# A nanobody against a Psychrobacter RelE/ParE toxin

A glutamate on one helix of the target offers its carboxylate to a nanobody's CDR2 loop, close beside a patch of nonpolar side chains. The target is a RelE/ParE family toxin from a type II toxin-antitoxin system of an unclassified Psychrobacter, possibly a single domain of the protein. All structures and binding changes described here are computed predictions, not measurements.

Target: MSFRLLISEQAEQDMIELAHWYESQQVGLGNRFIDELENTFKIIQNTPQIYVVVYRDVRRGLLRKFPVMVLYLIDNHTIQVIAIMHASRNPLRWQDRVDV

Starting nanobody: QVQLVESGGGLVQAGGSLRLSCAASGYTSSRLGMGWFRQAPGKEREGVAAMSTYSGRTLYADSVKGRFTISRDKGKNTVYLQMDSLKPEDTATYYCAAGLFSLESSYYYQWGQGTQVTVSS

In silico complex, binder last:
């Protein structure tokens, strides 16, 4: 059974800003970024525990072709994507999103 | 290749209503959002309404809140703009756009040809 994937409003905004930034660097790069992000979502949905826990049950996935991480939680049969950021970003930029 | 085709524009008296449609065909690039923009002669293009294709969230320009409603046909790649309580200042060419969810035109990468809306007093 494949897990349901939900993206938070904050993570959706992360997606939008990254895609916009990549498109400003090269025409079409924003769409390629979205493609690789969706591929990573599929990997996570198929095998939710494939990536290691890095903070309070938050797991950190990495895109293949972009220096971008996907931060997510697993709750029941649902994956909650909480942040999408460049992989070198300071963890303080997203850790406060984990508060219940 | 994605093509965006607007329809539903026309002449209407102030206080009237119009519904604009935007049909997307081909491989859509509405990855995260669809939006409606307008441009009056001598003015800059401005965002009117946008909808996230991912979350269903909507955004509206302050000038149209409560009067305009963006919606999407779930079974088709069609986005609508219901325009109620129309005013002469709503007169413009209206464009459908696909791209990222925003009211900023720089977030959109595909544009329709536009449909004219004229509101007479």
């Amino acid at each position: 059974m494949s897990f349901r994937l939900l993206i938070s409003e904050q993570a959706e905004q992360d997606m939008i800003e990254l895609a916009h930034w990549y498109e400003s660097q090269q025409v079409g790069l924003g769409n390629r970024f979205i493609d690789e992000l969706e591929n990573t979502f599929k990997i996570i949905q198929n095998t939710p525990q494939i990536y290691v826990v890095v903070y309070r049950d938050v797991r950190r996935g990495l895109l293949r072709k972009f220096p971008v991480m996907v931060l997510y939680l697993i709750d029941n049969h649902t994956i909650q994507v909480i942040a999408i950021m460049h992989a070198s970003r300071n963890p303080l930029r997203w850790q406060d999103r984990v508060d219940v | 290749q994605v093509q965006l085709v607007e329809s539903g524009g026309g002449l209407v008296q102030a206080g009237g209503s119009l519904r604009l449609s935007c049909a997307a065909s081909g491989y859509t690039s509405s990855r995260l959002g669809m939006g409606w923009f307008r441009q009056a002669p001598g003015k800059e293009r401005e965002g009117v309404a946008a909808m996230s294709t991912y979350s269903g969230r909507t955004l509206y320009a302050d000038s149209v809140k409560g009067r305009f409603t963006i919606s999407r046909d779930k079974g088709k790649n069609t986005v609508y703009l219901q325009m109620d309580s129309l005013k002469p200042e709503d007169t413009a060419t209206y464009y459908c756009a696909a791209g990222l969810f925003s009211l900023e035109s720089s977030y959109y990468y595909q544009w329709g040809q536009g449909t004219q809306v004229t509101v007479s007093s």

Numbering is sequential along each chain, without an antibody scheme. At the start, the target's Glu12 meets the binder's Ser52, Ser55 and Arg57. Binder Tyr54 lies against target Ile7, Met15 and Phe41, while CDR3 follows the helix from Ile16 to Glu23. Each step edits the current lead, initially this design.

## Step 1: Y107G

The Y107G variant's engagement with the target likely intensifies. In CDR3, Tyr107 rests on the target's Ile16, Glu17 and His20 and hydrogen-bonds to Glu17; glycine makes no lasting contact. Binder Arg57 loses its salt bridge, but the backbone at positions 53 and 54 gains hydrogen bonds to target Glu12. Removing the ring may let the nanobody settle differently. Gly107 is carried forward.

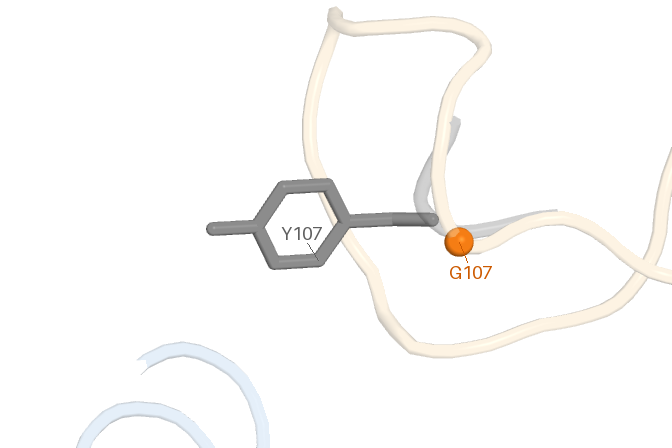
Y107G with the old binder overlaid on the new pose and no target residue near enough to draw; close-ups show old side chains in gray, new in orange and target residues in blue. These views use one predicted model apiece and draw its polar contacts as dashes; some don't hold up in repeat predictions, and the text doesn't count them.

## Step 2: T53F

The T53F variant is predicted to bind far less favorably than the current lead. Thr53 of CDR2 hydrogen-bonds to the target's Glu12 through its backbone. Phenylalanine yields no reliable pose, so the cause is uncertain, though its bulk may distort the loop.

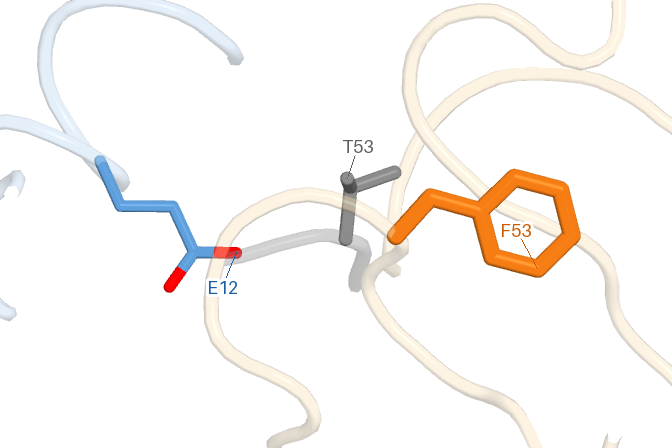
T53F with target Glu12.

## Step 3: S102H

Upon S102H, the complex is predicted to form less readily. Ser102 in CDR3 only grazes the target's His20, whereas histidine packs against it. Meanwhile, binder Ser30 gains a hydrogen bond to target Asp35, and binder Arg31 loses its salt bridges to Asp35 and Glu38. The added packing evidently brings no net benefit.

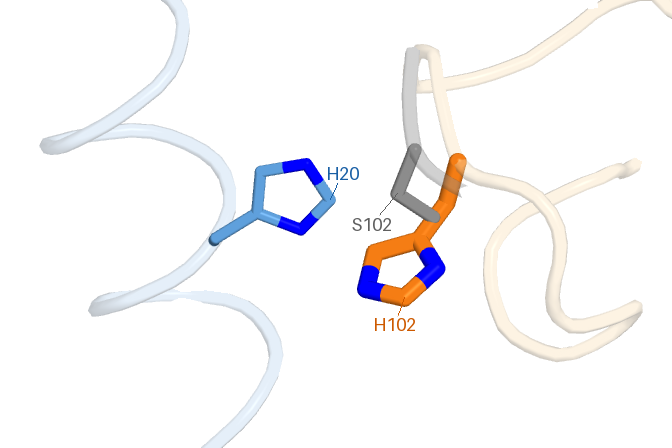
S102H with target His20.

## Step 4: Y54W

Engagement with the target likely fades sharply with Y54W. In CDR2, Tyr54 lies against the target's Ile7, Glu12 and Met15, and tryptophan extends that reach to Leu5 and Phe41. However, the backbone bonds from binder positions 53 and 54 to Glu12 disappear. The larger ring may fit only by displacing the loop.

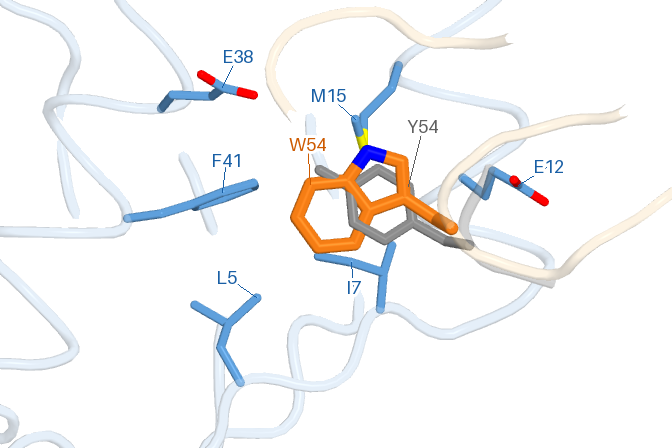
Y54W with target Leu5, Ile7, Glu12, Met15, Glu38 and Phe41.

## Step 5: S55R

The S55R variant is predicted to bind more favorably than the current lead. Arginine gives up the serine's side-chain hydrogen bond to target Glu12 but keeps the backbone one. It also pairs with Glu9, packs along Ser8 and Glu12, and hydrogen-bonds to the backbone of Ile7. A long cation plausibly suits this acidic surface facing CDR2. Binder Arg31 loses its salt bridges here too, so that loss alone need not be harmful. Arg55 is retained.

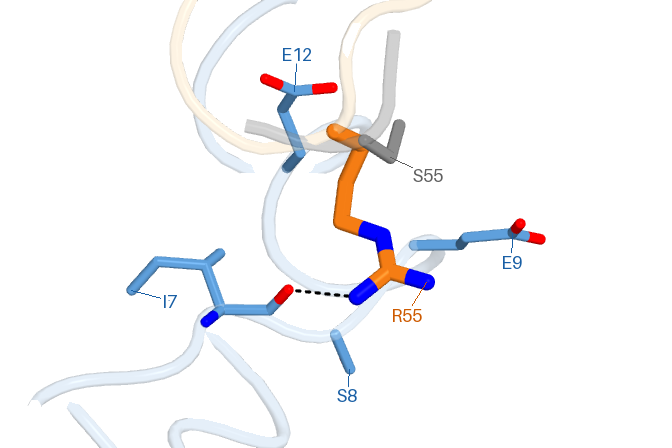
S55R with target Ile7, Ser8, Glu9 and Glu12.

## Step 6: S52Y

With S52Y, the complex is expected to form much less readily. The small hydroxyl of Ser52 in CDR2 hydrogen-bonds to the target's Glu12. The tyrosine variant cannot be placed with confidence; there may be no room for a ring so near the helix.

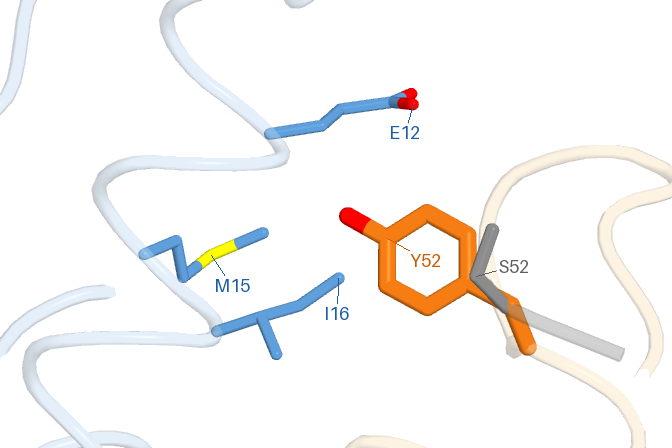
S52Y with target Glu12, Met15 and Ile16.

## Step 7: Y54K

The Y54K variant's engagement likely weakens greatly. In the current lead, Tyr54 adds a hydrogen bond to the target's Glu38 to its contacts with Ile7, Glu12 and Met15. Lysine gives no dependable pose. A flexible, charged chain is probably a poor substitute for a ring against this partly nonpolar patch.

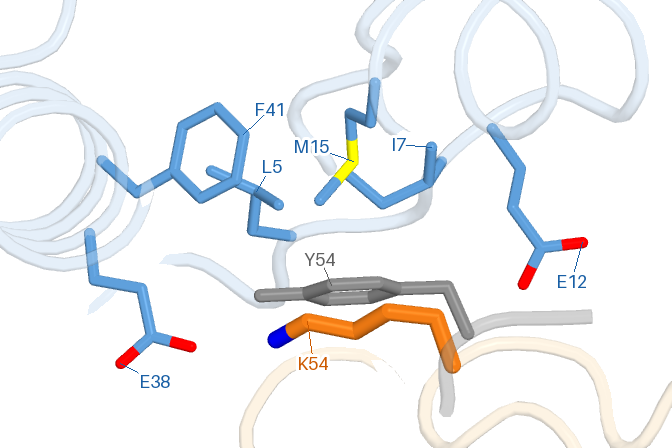
Y54K with target Leu5, Ile7, Glu12, Met15, Glu38 and Phe41.

## Step 8: G107H

In simulations, the G107H variant is predicted to bind more favorably than the current lead. Where glycine has no stable partner, histidine packs against the target's His20, and other contacts hold. Its ring, smaller than the original tyrosine's, may restore useful packing without disturbing the rest of the interface. His107 joins the lead.

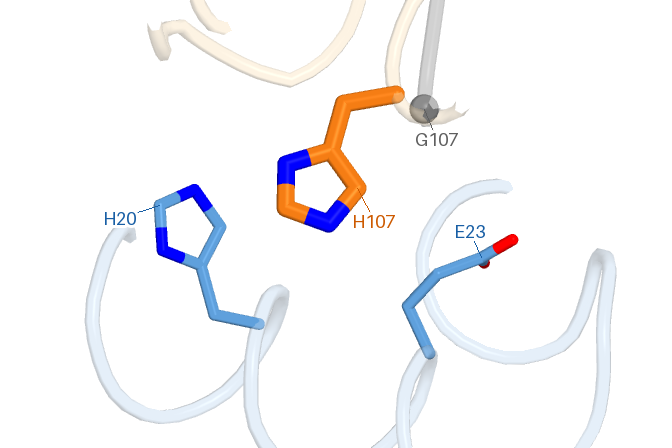
G107H with target His20 and Glu23.

## Step 9: S106T

Upon S106T, the complex is predicted to form about as readily. Both residues merely brush the target's Glu23 from CDR3, so the extra methyl group seems to have little to act on. The lead keeps serine.

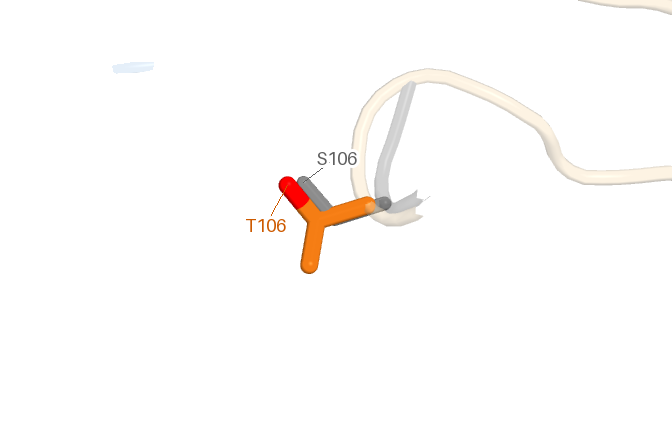
S106T, with no target residue near enough to draw.

## Step 10: R31P

Engagement likely falls steeply with R31P. Arg31 of CDR1 now only skims the target's Glu38, and proline has no persistent contact. The pose shifts, and binder Tyr109 loses its hydrogen bond to target Glu23. With so little direct contact at stake, proline's constraint on the backbone is a plausible cause.

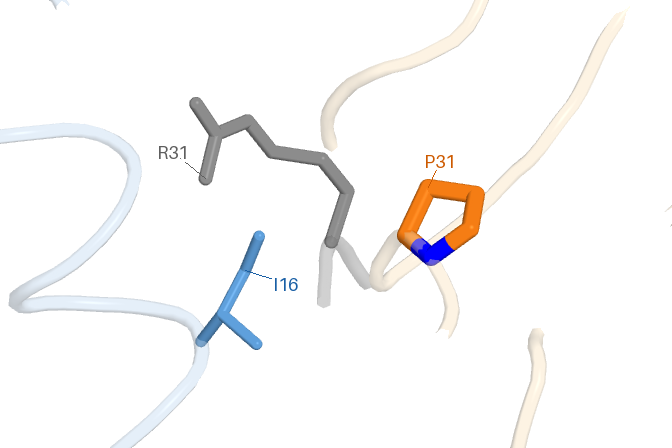
R31P with target Ile16, the old binder overlaid on the new pose.

## Step 11: F101L

The modelled F101L variant binds far less favorably than the current lead. Like phenylalanine, leucine at this CDR3 position contacts the target's Ile16 and hydrogen-bonds to His20 through its backbone. Farther away, binder Tyr54 loses its packing and backbone bond with target Glu12. The local contacts do not explain the result, though the aromatic ring may help seat the whole binder.

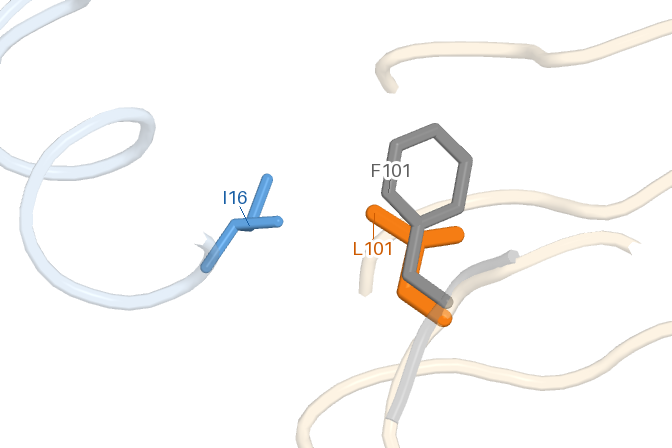
F101L with target Ile16.

## Step 12: Y54R

With Y54R, the complex is expected to form less readily. Arginine makes a salt bridge to the target's Glu38 and touches Ile7 and Phe41, but gives up tyrosine's contacts with Met15 and Glu12. The predicted penalty is milder than for tryptophan or lysine, yet charge pairing apparently cannot replace tyrosine's fit.

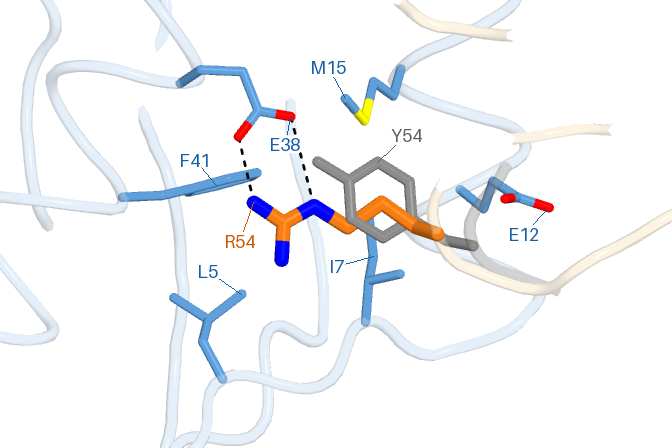
Y54R with target Leu5, Ile7, Glu12, Met15, Glu38 and Phe41.

## Step 13: L100D

The L100D variant's engagement likely fades markedly. Leu100 in CDR3 lies against the target's Glu23 and Gly30, with a backbone hydrogen bond to His20. Aspartate only packs against His20, and the backbone bond from binder Phe101 is lost as well. A carboxylate near target Glu23 probably adds repulsion while removing nonpolar cover.

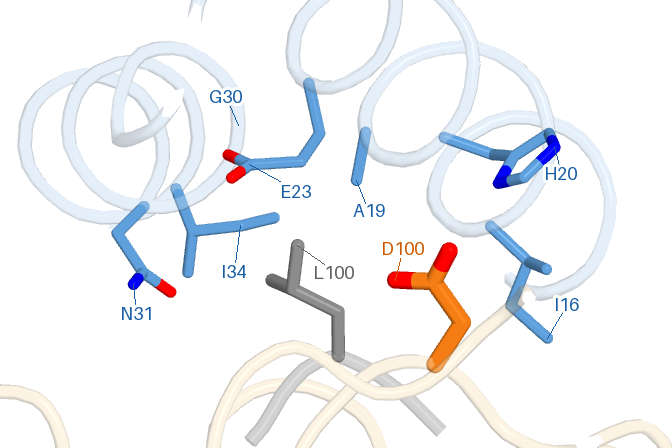
L100D with target Ile16, Ala19, His20, Glu23, Gly30, Asn31 and Ile34.

## Step 14: Y109F

The Y109F variant is computed to bind about as favorably as the current lead. Tyr109 of CDR3 hydrogen-bonds to the target's Glu23 and packs against it and Asn31. Phenylalanine keeps only the Asn31 contact, suggesting that the hydroxyl contributes little. Tyrosine stays.

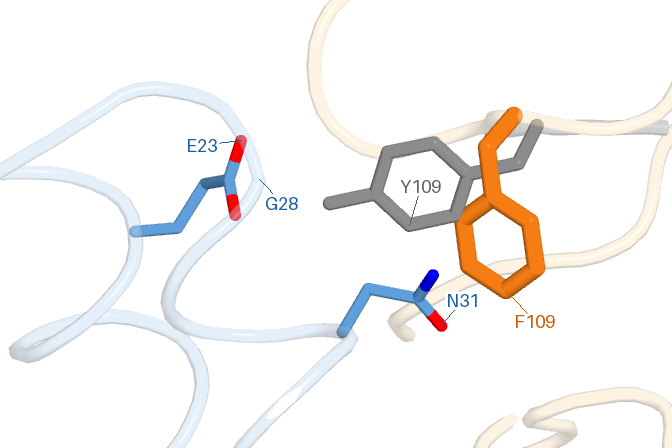
Y109F with target Glu23, Gly28 and Asn31.

## Step 15: R31N

Upon R31N, the complex is predicted to form about as readily. Asparagine lightly touches the target's Ile34 and Glu38, much as arginine skims Glu38, while binder Tyr109 switches its hydrogen bond from target Glu23 to Asn31. Charge at this CDR1 position seems dispensable, supporting a backbone explanation for proline's effect. The lead is unchanged.

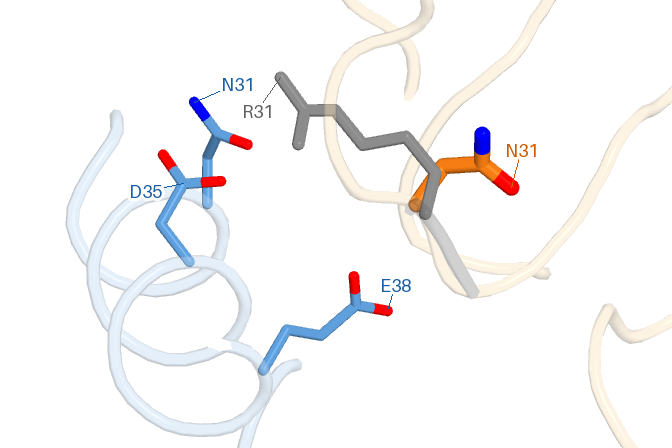
R31N with target Asn31, Asp35 and Glu38.

## Step 16: Y109H

Engagement likely remains steady with Y109H. Histidine loses tyrosine's contacts with the target's Glu23 and scarcely reaches Asn31. As with phenylalanine, those contacts appear to matter little, and the edit is not adopted.

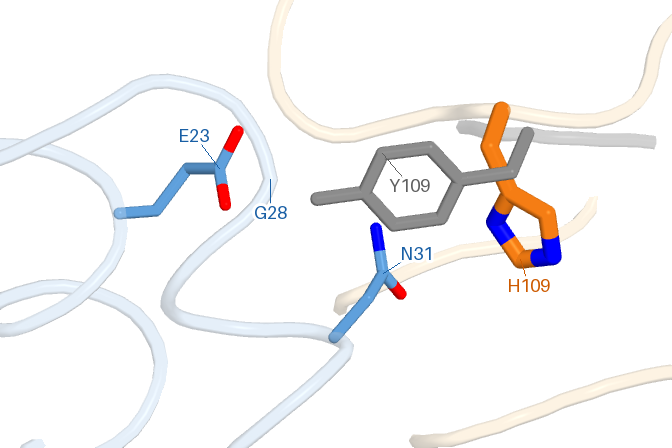
Y109H with target Glu23, Gly28 and Asn31.

## The resulting design

The best design carries S55R and Y107H, the latter reached by way of glycine. It is predicted to bind far more favorably than the starting nanobody, with a confidently modelled interface.

Final nanobody: QVQLVESGGGLVQAGGSLRLSCAASGYTSSRLGMGWFRQAPGKEREGVAAMSTYRGRTLYADSVKGRFTISRDKGKNTVYLQMDSLKPEDTATYYCAAGLFSLESSHYYQWGQGTQVTVSS

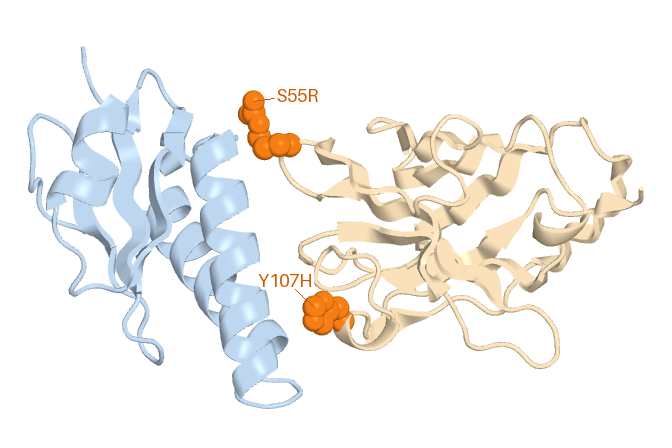
The final complex, with the target in pale blue, the binder in pale orange and side chains that differ from the start as orange spheres.

## What the target asks of a binder

The predictions favor a CDR2 fitted closely around the target's Glu12: a small hydroxyl at binder position 52, tyrosine at 54 spanning target Ile7, Met15 and Glu38, and arginine at 55 along the acidic start of the helix. In CDR3, they favor nonpolar leucine at 100, aromatic phenylalanine at 101 and a compact histidine at 107, gathered around target Ile16, His20 and Glu23. Binder Leu32 covers target Met15, Ile16 and Ile34, though it is untested by any edit.

Binder positions 31, 106 and 109 tolerate modest changes without predicted gain. The predictions disfavor large rings at 52 and 53, tryptophan or a cation at 54, an acid at 100, leucine at 101, histidine at 102 and proline at 31. Added contacts appear most useful when they leave the backbone hydrogen bonds to the target's Glu12 and His20 intact.